# A nanobody against the helix and strand edge of ALKBH8

The surface this nanobody covers is a short helix, a loop and the exposed edge of a β-strand, offering both hydrophobic side chains and polar groups. It belongs to the tRNA methyltransferase ALKBH8. Every structure and binding outcome here is a prediction drawn from a modelled interface, not a measurement.

Target sequence: MDSNHQSNYKLNKTEKKFLRKQIKARHTLLRHEGIETVSYATQSLVVANGGLGNSVSRSQLLPALEKCGLVDALLMPPNKPYSFVRYRTADEAKKAYITLNGKEIVDDLGQKIILYLNFVEKVGASGLTSRPHGSRRNYFF

Starting nanobody: QVQLVESGGGLVQAGGSLRLSCAASGSISNFLAMGWYRQAPGKQRELVAAIYPGRPPTYADSVKGRFTLSRDNAKNTVYLQMNSLKPEDTAVYYCNVLLEIRYWGQGTQVTVSS

A model of the two together, with the target as the first chain:
Amino acid sequence: MDSNHQSNYKLNKTEKKFLRKQIKARHTLLRHEGIETVSYATQSLVVANGGLGNSVSRSQLLPALEKCGLVDALLMPPNKPYSFVRYRTADEAKKAYITLNGKEIVDDLGQKIILYLNFVEKVGASGLTSRPHGSRRNYFF
Amino acid sequence: QVQLVESGGGLVQAGGSLRLSCAASGSISNFLAMGWYRQAPGKQRELVAAIYPGRPPTYADSVKGRFTLSRDNAKNTVYLQMNSLKPEDTAVYYCNVLLEIRYWGQGTQVTVSS
């Protein structure tokens, strides 16, 4: 299933190709940040574009995450355009993926950004390897 | 570490009121969320009410207008005023605070008889 910001219901063949390319590009950028994603549901996700470095506040992100399930942990590293969330169960994390992946939100500056969620095996700043990155508003497509 | 101690649960008739209290030990000045979850028999733990820094309290749809979450800044204590209680409010109520990880109280039973 394509997890980009558009519904698959009415996508033609060309649009599906574009979305698959966007997904591959995001995974490459996440790997550049030292973030290892997995293709199966876990309790934990990285929330690309949903970070303090992209003007997304805790008060904006956490309520949206909690609507999807019980949040056991939230790590929002300083100056990074992503966050990590762990839910009590993988089913809750899956609901968060279904609900929030590809969704447009308004950041603290009133600008629209798109969140992208990917499953990870663990949450933790200590597992992150910082690499050079730009200060782009939508670091992840 | 943070420890949370709940009080104020009990048995009450439908339409009645209870006030739950939760005292936190340790520093919670940097909290991300604070409030109450509940768990009814055979159900998953669900959000009841939460305070997020810089925002008014939020509530589950099922309790809006009946429950009020408040905080006593001087005492590191949160309160859940529960009015117009219904049998479906019967659950164990858990105080909690999210710093980077979520800390839980022991739970306090609320039972609403019809």

Numbering is sequential along each chain rather than following an antibody scheme. The target's helix presents Arg58, Ser59, Leu62, Pro63 and Glu66, its loop Leu70 and Val71, and its strand Asp72 to Leu75. Each round substitutes binder residues in the best design so far and is judged against it.

## Between helix and strand

Would you keep a variant with Leu32 to Gln in CDR1 and Thr58 to Arg in CDR2? Keep it; predicted binding improves. Leu32 only packs against the target's Arg58 and Leu74, whereas Gln also hydrogen-bonds to that arginine and the Leu74 backbone. The binder's new Arg58 reaches the backbone of target Pro63, where Thr had no steady contact. Either substitution may be responsible, and both carry forward.

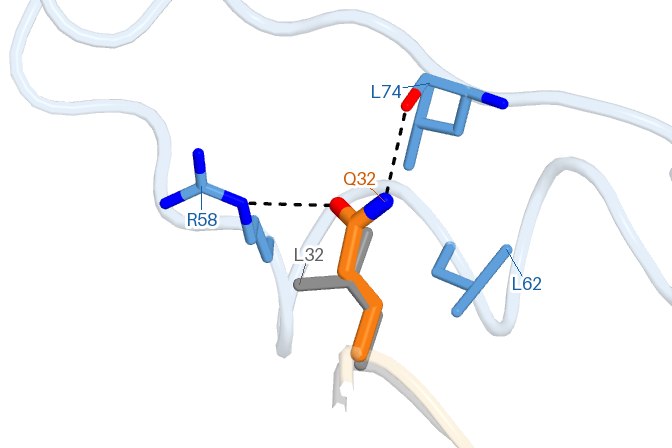
Leu32 to Gln beside target Arg58, Leu62 and Leu74, with the old side chain gray, the new one orange and target residues blue. The close-ups each come from a single predicted structure, whose polar contacts are dashed; a bond that most other predictions lack is treated as absent in the text.

In the model, do Leu98 to Phe and Glu100 to Gln, both in CDR3, tighten or loosen the complex? They loosen it. Phe extends Leu's contact with target Leu62 to Val71, Ala73 and Leu74, but binder Gln32 loses its hydrogen bonds and position 100 stops touching target Leu75. The larger ring may disturb its neighbours, though the pairing leaves that uncertain.

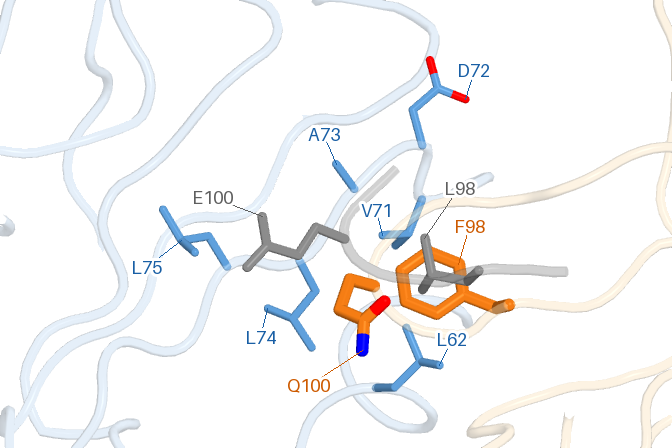
Leu98 to Phe and Glu100 to Gln near target Leu62 and Val71 through Leu75.

If we introduce Gln32 to Glu, with Ile101 to Asn in CDR3, should we expect improvement? No, expect a large decline. Glu forms a salt bridge with target Arg58 but loses Leu74, plausibly because a carboxylate cannot donate a hydrogen bond to a backbone carbonyl as an amide can. Position 101 only grazes the target either way, yet may share the blame.

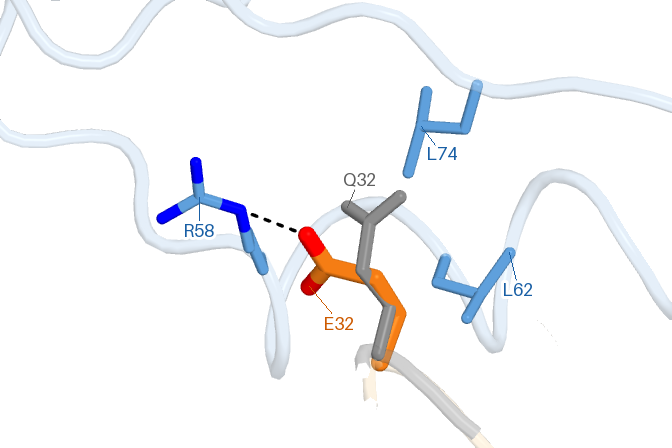
Gln32 to Glu with target Arg58, Leu62 and Leu74.

## The helix face and its flanks

What verdict describes the predicted effect of Arg55 to Met in CDR2 with Leu98 to His? Decline, and a steep one. Arg55 hydrogen-bonds to the backbone of target Ser59 and Leu98 rests on Leu62, but the variant cannot be placed reliably. Polar histidine may suit that hydrophobic spot poorly, although neither substitution is isolated.

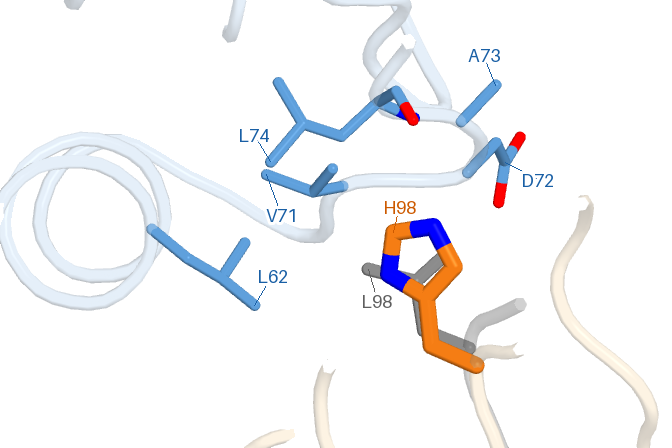
Leu98 to His, overlaid on the earlier design's pose, near target Leu62 and Val71 through Leu74.

Do Ala33 to Ser in CDR1 and Arg55 to Gly leave predicted binding better or worse? Better. Gly gives up the hydrogen bond to target Ser59, and Ser33 only brushes Leu62 and Glu66. However, binder Tyr52 now packs against Ser59, and binder Arg58 against Pro63. Removing a long side chain may let CDR2 settle onto the helix. The pair carries forward, with the credit undivided.

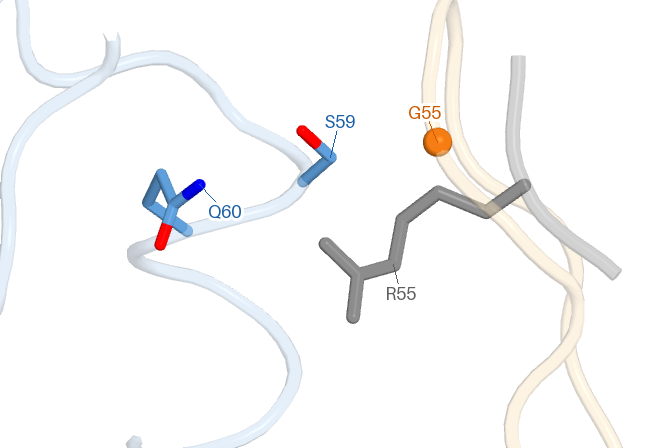
Arg55 to Gly beside target Ser59 and Gln60.

Would you keep or drop Gln32 to Val combined with Arg102 to Phe in CDR3? Drop it; predicted binding suffers badly, and no dependable pose emerges. Val cannot make Gln32's side-chain hydrogen bonds. Phe cannot reproduce Arg102's salt bridge with target Glu66, and its ring might also upset the backbone bonds to Val71 and Asp72. Either could explain the loss.

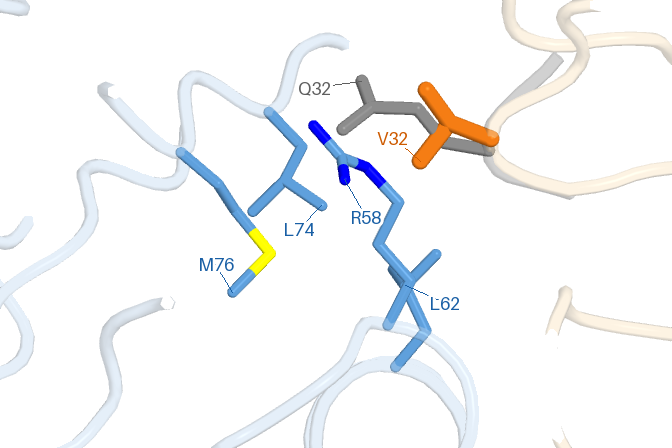
Gln32 to Val, overlaid on the earlier design's pose, with target Arg58, Leu62, Leu74 and Met76.

Does Gln32 to Arg alone tighten or loosen the modelled complex? It loosens it greatly. Arg keeps a hydrogen bond to the target's Leu74 backbone, but loses the packing on Leu74 and trades the bond to target Arg58 for a nearby like charge. Neutral Gln seems suited to serving both partners at once.

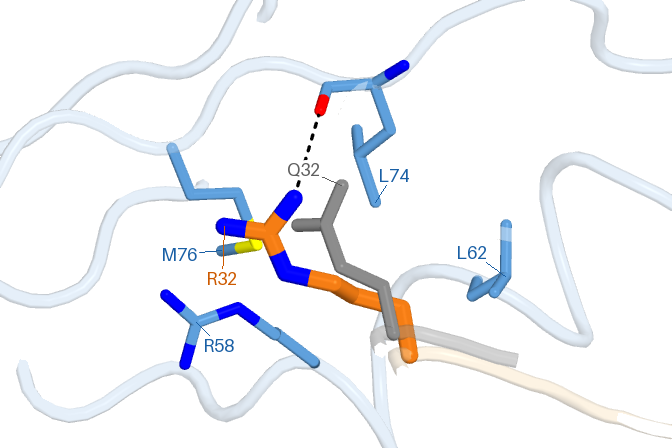
Gln32 to Arg among target Arg58, Leu62, Leu74 and Met76.

Should we expect improvement from Gly55 to Asn with the binder's Arg58 to Ser? No, expect a decline. Asn, like Gly, hardly reaches target Ser59, while Ser loses the arginine's contact with Pro63. Framework Tyr37 gains a hydrogen bond to target Glu66, but lost reach at position 58 may outweigh it.

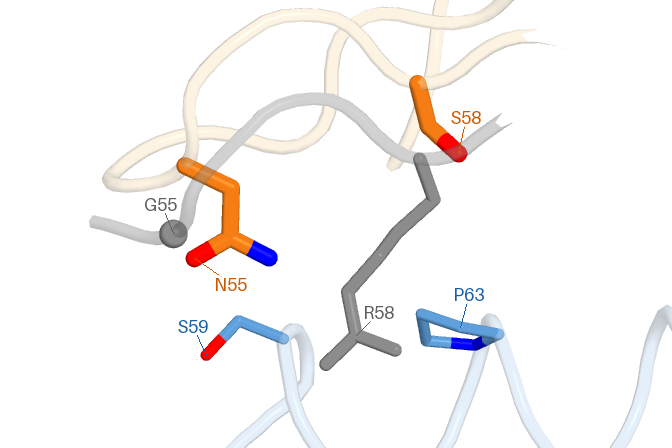
Gly55 to Asn and binder Arg58 to Ser near target Ser59 and Pro63.

## The strand edge and Glu66

What is the predicted effect of Glu100 to Gln alone? None. Both residues pair backbone to backbone with target Leu74, a bond that needs no particular charge, and Gln's added contact with Phe141 brings no evident gain. We retain Glu. This also points toward Phe98 as the trouble in the earlier pairing.

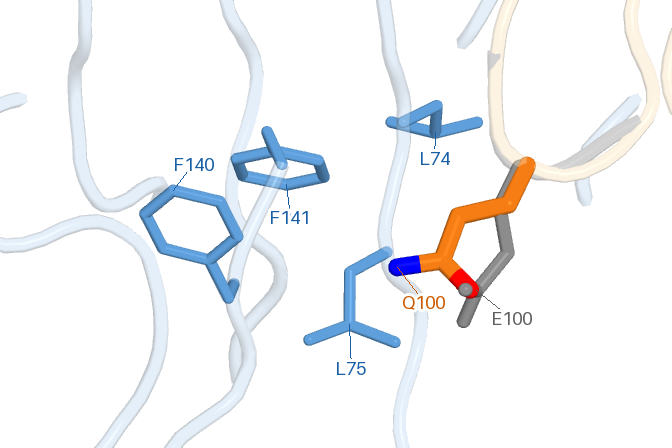
Glu100 to Gln with target Leu74, Leu75, Phe140 and Phe141.

Do Ser33 to Arg and, in CDR2, Tyr52 to Val leave predicted binding better or worse? Much worse, with no trustworthy pose. Tyr52 lies across target Ser59, Leu62 and Pro63 and hydrogen-bonds to Glu66. Val may cover too little of this face, or Arg may crowd the space Ser33 occupies near Leu62.

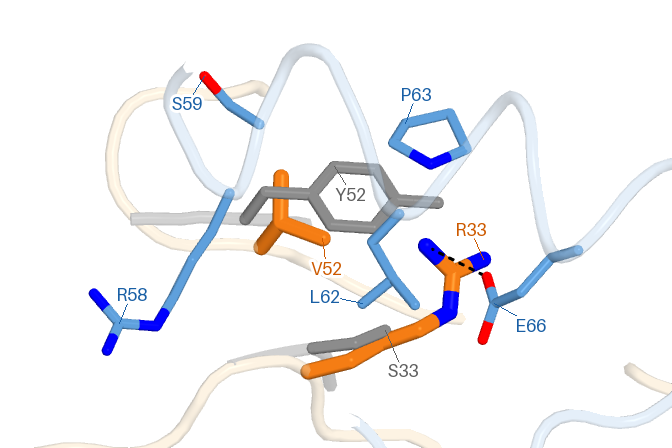
Tyr52 to Val and Ser33 to Arg facing target Arg58, Ser59, Leu62, Pro63 and Glu66.

Would you keep or drop Tyr52 to Ile? Either way; predicted binding hardly shifts, so Tyr stays. Ile loses target Glu66 but packs along the helix from Arg58 to Pro63, while the binder's own Arg58 takes up a salt bridge with Glu66. Hydrophobic coverage apparently matters more here than the tyrosine hydroxyl.

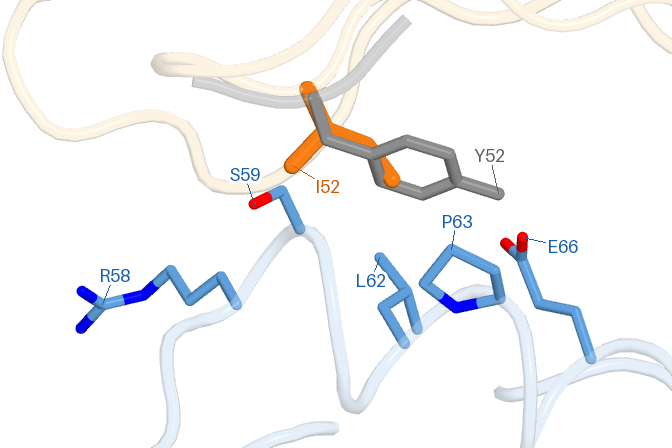
Tyr52 to Ile against target Arg58, Ser59, Leu62, Pro63 and Glu66.

Does the binder's Arg58 to Gly, with Arg102 to Asn, tighten or loosen the modelled complex? It loosens it sharply, leaving the binder's placement uncertain. The side chains that touch target Pro63 and bridge to Glu66 disappear together, so we cannot tell which loss matters more.

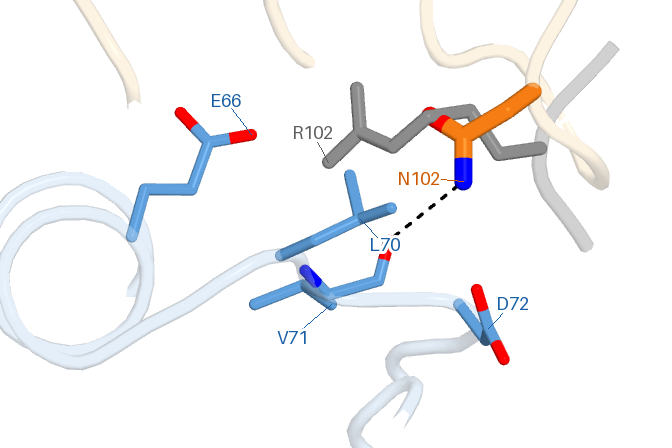
Arg102 to Asn near target Glu66, Leu70, Val71 and Asp72.

## Around the two ends of the helix

If we introduce Pro53 to Lys in CDR2, should we expect improvement? Yes, improvement is expected, and Lys carries forward. Pro scarcely touches the target, whereas Lys packs against target Arg58 despite their like charges, and binder Arg58 gains a hydrogen bond to the Ser59 backbone. Added packing, or a loop freed from proline's ring, may outweigh the repulsion.

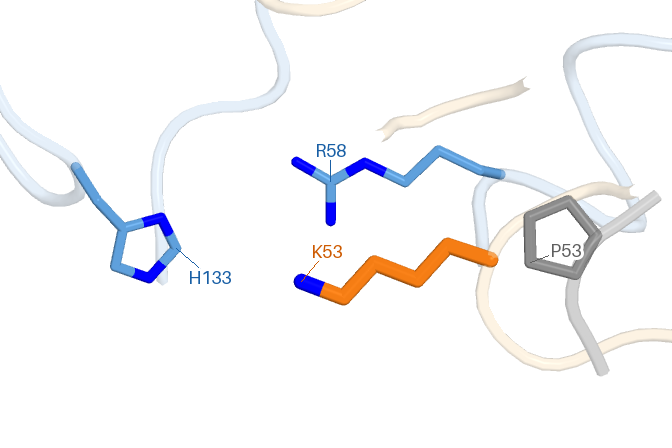
Pro53 to Lys with target Arg58 and His133.

Which verdict sums up the predicted effect of Arg102 to Ser? None. The salt bridge to target Glu66 goes, but the backbone bonds to Val71 and Asp72 survive, and binder Ser33 picks up a hydrogen bond to Glu66. The charge therefore looks dispensable here, and its loss alone seems unlikely to explain the Phe and Asn variants. Arg stays.

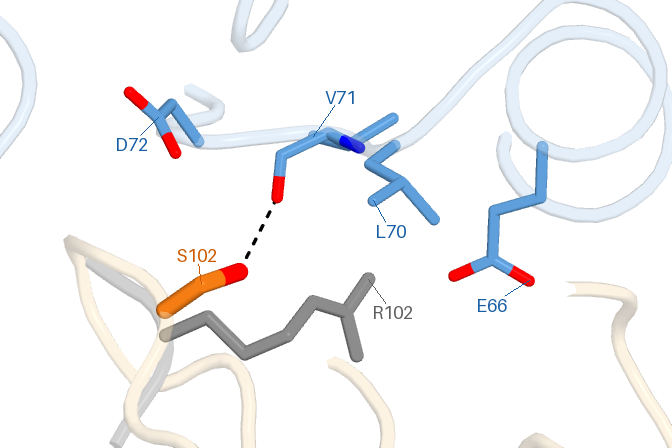
Arg102 to Ser beside target Glu66, Leu70, Val71 and Asp72.

Does Gly54 to Ser in CDR2 leave predicted binding better or worse? Far worse. Ser hydrogen-bonds to target Ser59, which Gly only skims, but binder Tyr52 loses its packing on Ser59 and Lys53 leaves target Arg58. The loop may need glycine's small size or backbone freedom to sit properly.

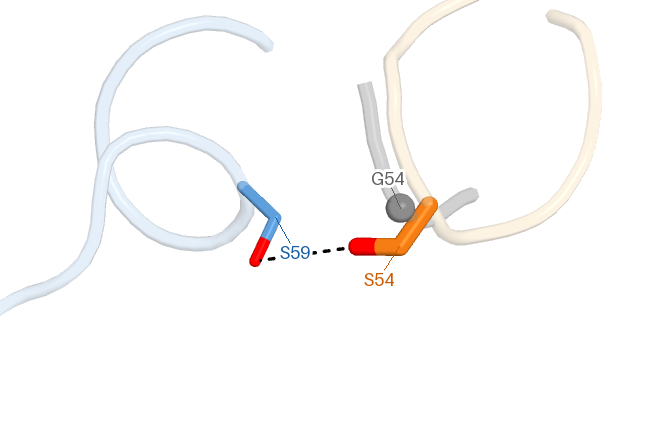
Gly54 to Ser beside target Ser59, with the old binder overlaid on the new pose.

Would you keep or drop the binder's Arg58 to Thr with Glu100 to Ile? Drop it; predicted binding suffers. Ile preserves the backbone pairing with target Leu74, but Thr holds neither Ser59 nor Pro63 on the target. That makes position 58 the likelier cause, though Ile is untested alone.

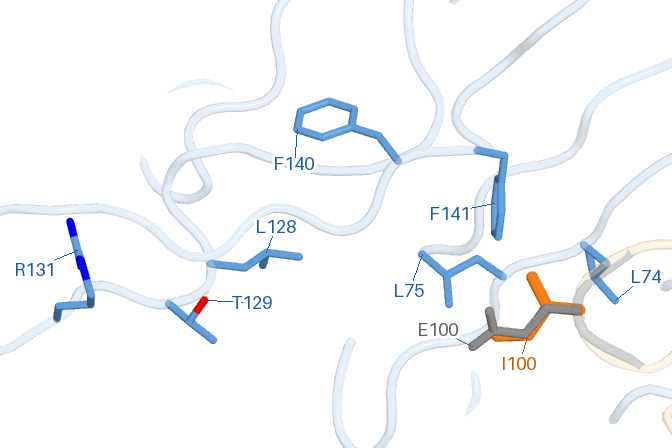
Glu100 to Ile near target Leu74, Leu75, Phe140 and Phe141.

Does the binder's Arg58 to Tyr tighten or loosen the modelled complex? It loosens it. Tyr makes no lasting contact in place of those with target Ser59 and Pro63, and binder Lys53 also loses target Arg58. Size alone seems insufficient; arginine's flexible reach and hydrogen-bond donors probably suit this helix.

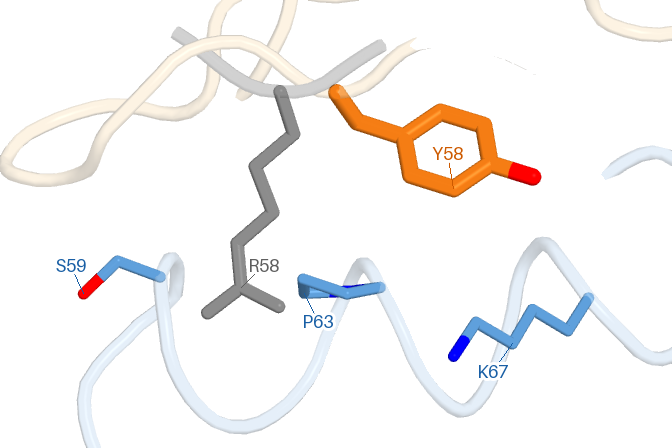
Binder Arg58 to Tyr near target Ser59, Pro63 and Lys67.

## What this surface asks for

The best design overall carries Leu32 to Gln, Ala33 to Ser, Pro53 to Lys, Arg55 to Gly and Thr58 to Arg. Its modelled interface is confident, and it is predicted to bind far better than the start.

Final nanobody: QVQLVESGGGLVQAGGSLRLSCAASGSISNFQSMGWYRQAPGKQRELVAAIYKGGPPRYADSVKGRFTLSRDNAKNTVYLQMNSLKPEDTAVYYCNVLLEIRYWGQGTQVTVSS

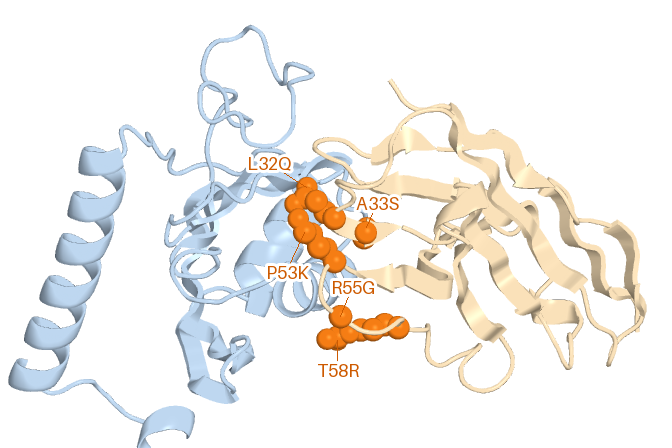
The final complex, with the target pale blue, the binder pale orange and side chains that differ from the start as orange spheres.

The predictions favor a neutral amide at binder position 32, linking the target's Arg58 and Leu74. Along the helix, they favor Tyr or Ile at 52, Lys over Pro at 53, Gly at 54 and Arg at 58, with small residues at 33 and 55 supported as a pair. Leu98 covers target Leu62, while framework Tyr37, Arg45 and Trp104, never varied, rest on Leu70. Positions 100 and 102 hold the strand edge largely through backbone bonds, and each can give up its charge.

The predictions argue against Arg at 32, Ser at 54 and replacing the binder's Arg58. Less firmly, because these came in pairs, they disfavor Glu or Val at 32, Arg at 33 and rings at 98. Above all, they disfavor a new contact that costs neighbouring residues their hold on the helix or strand.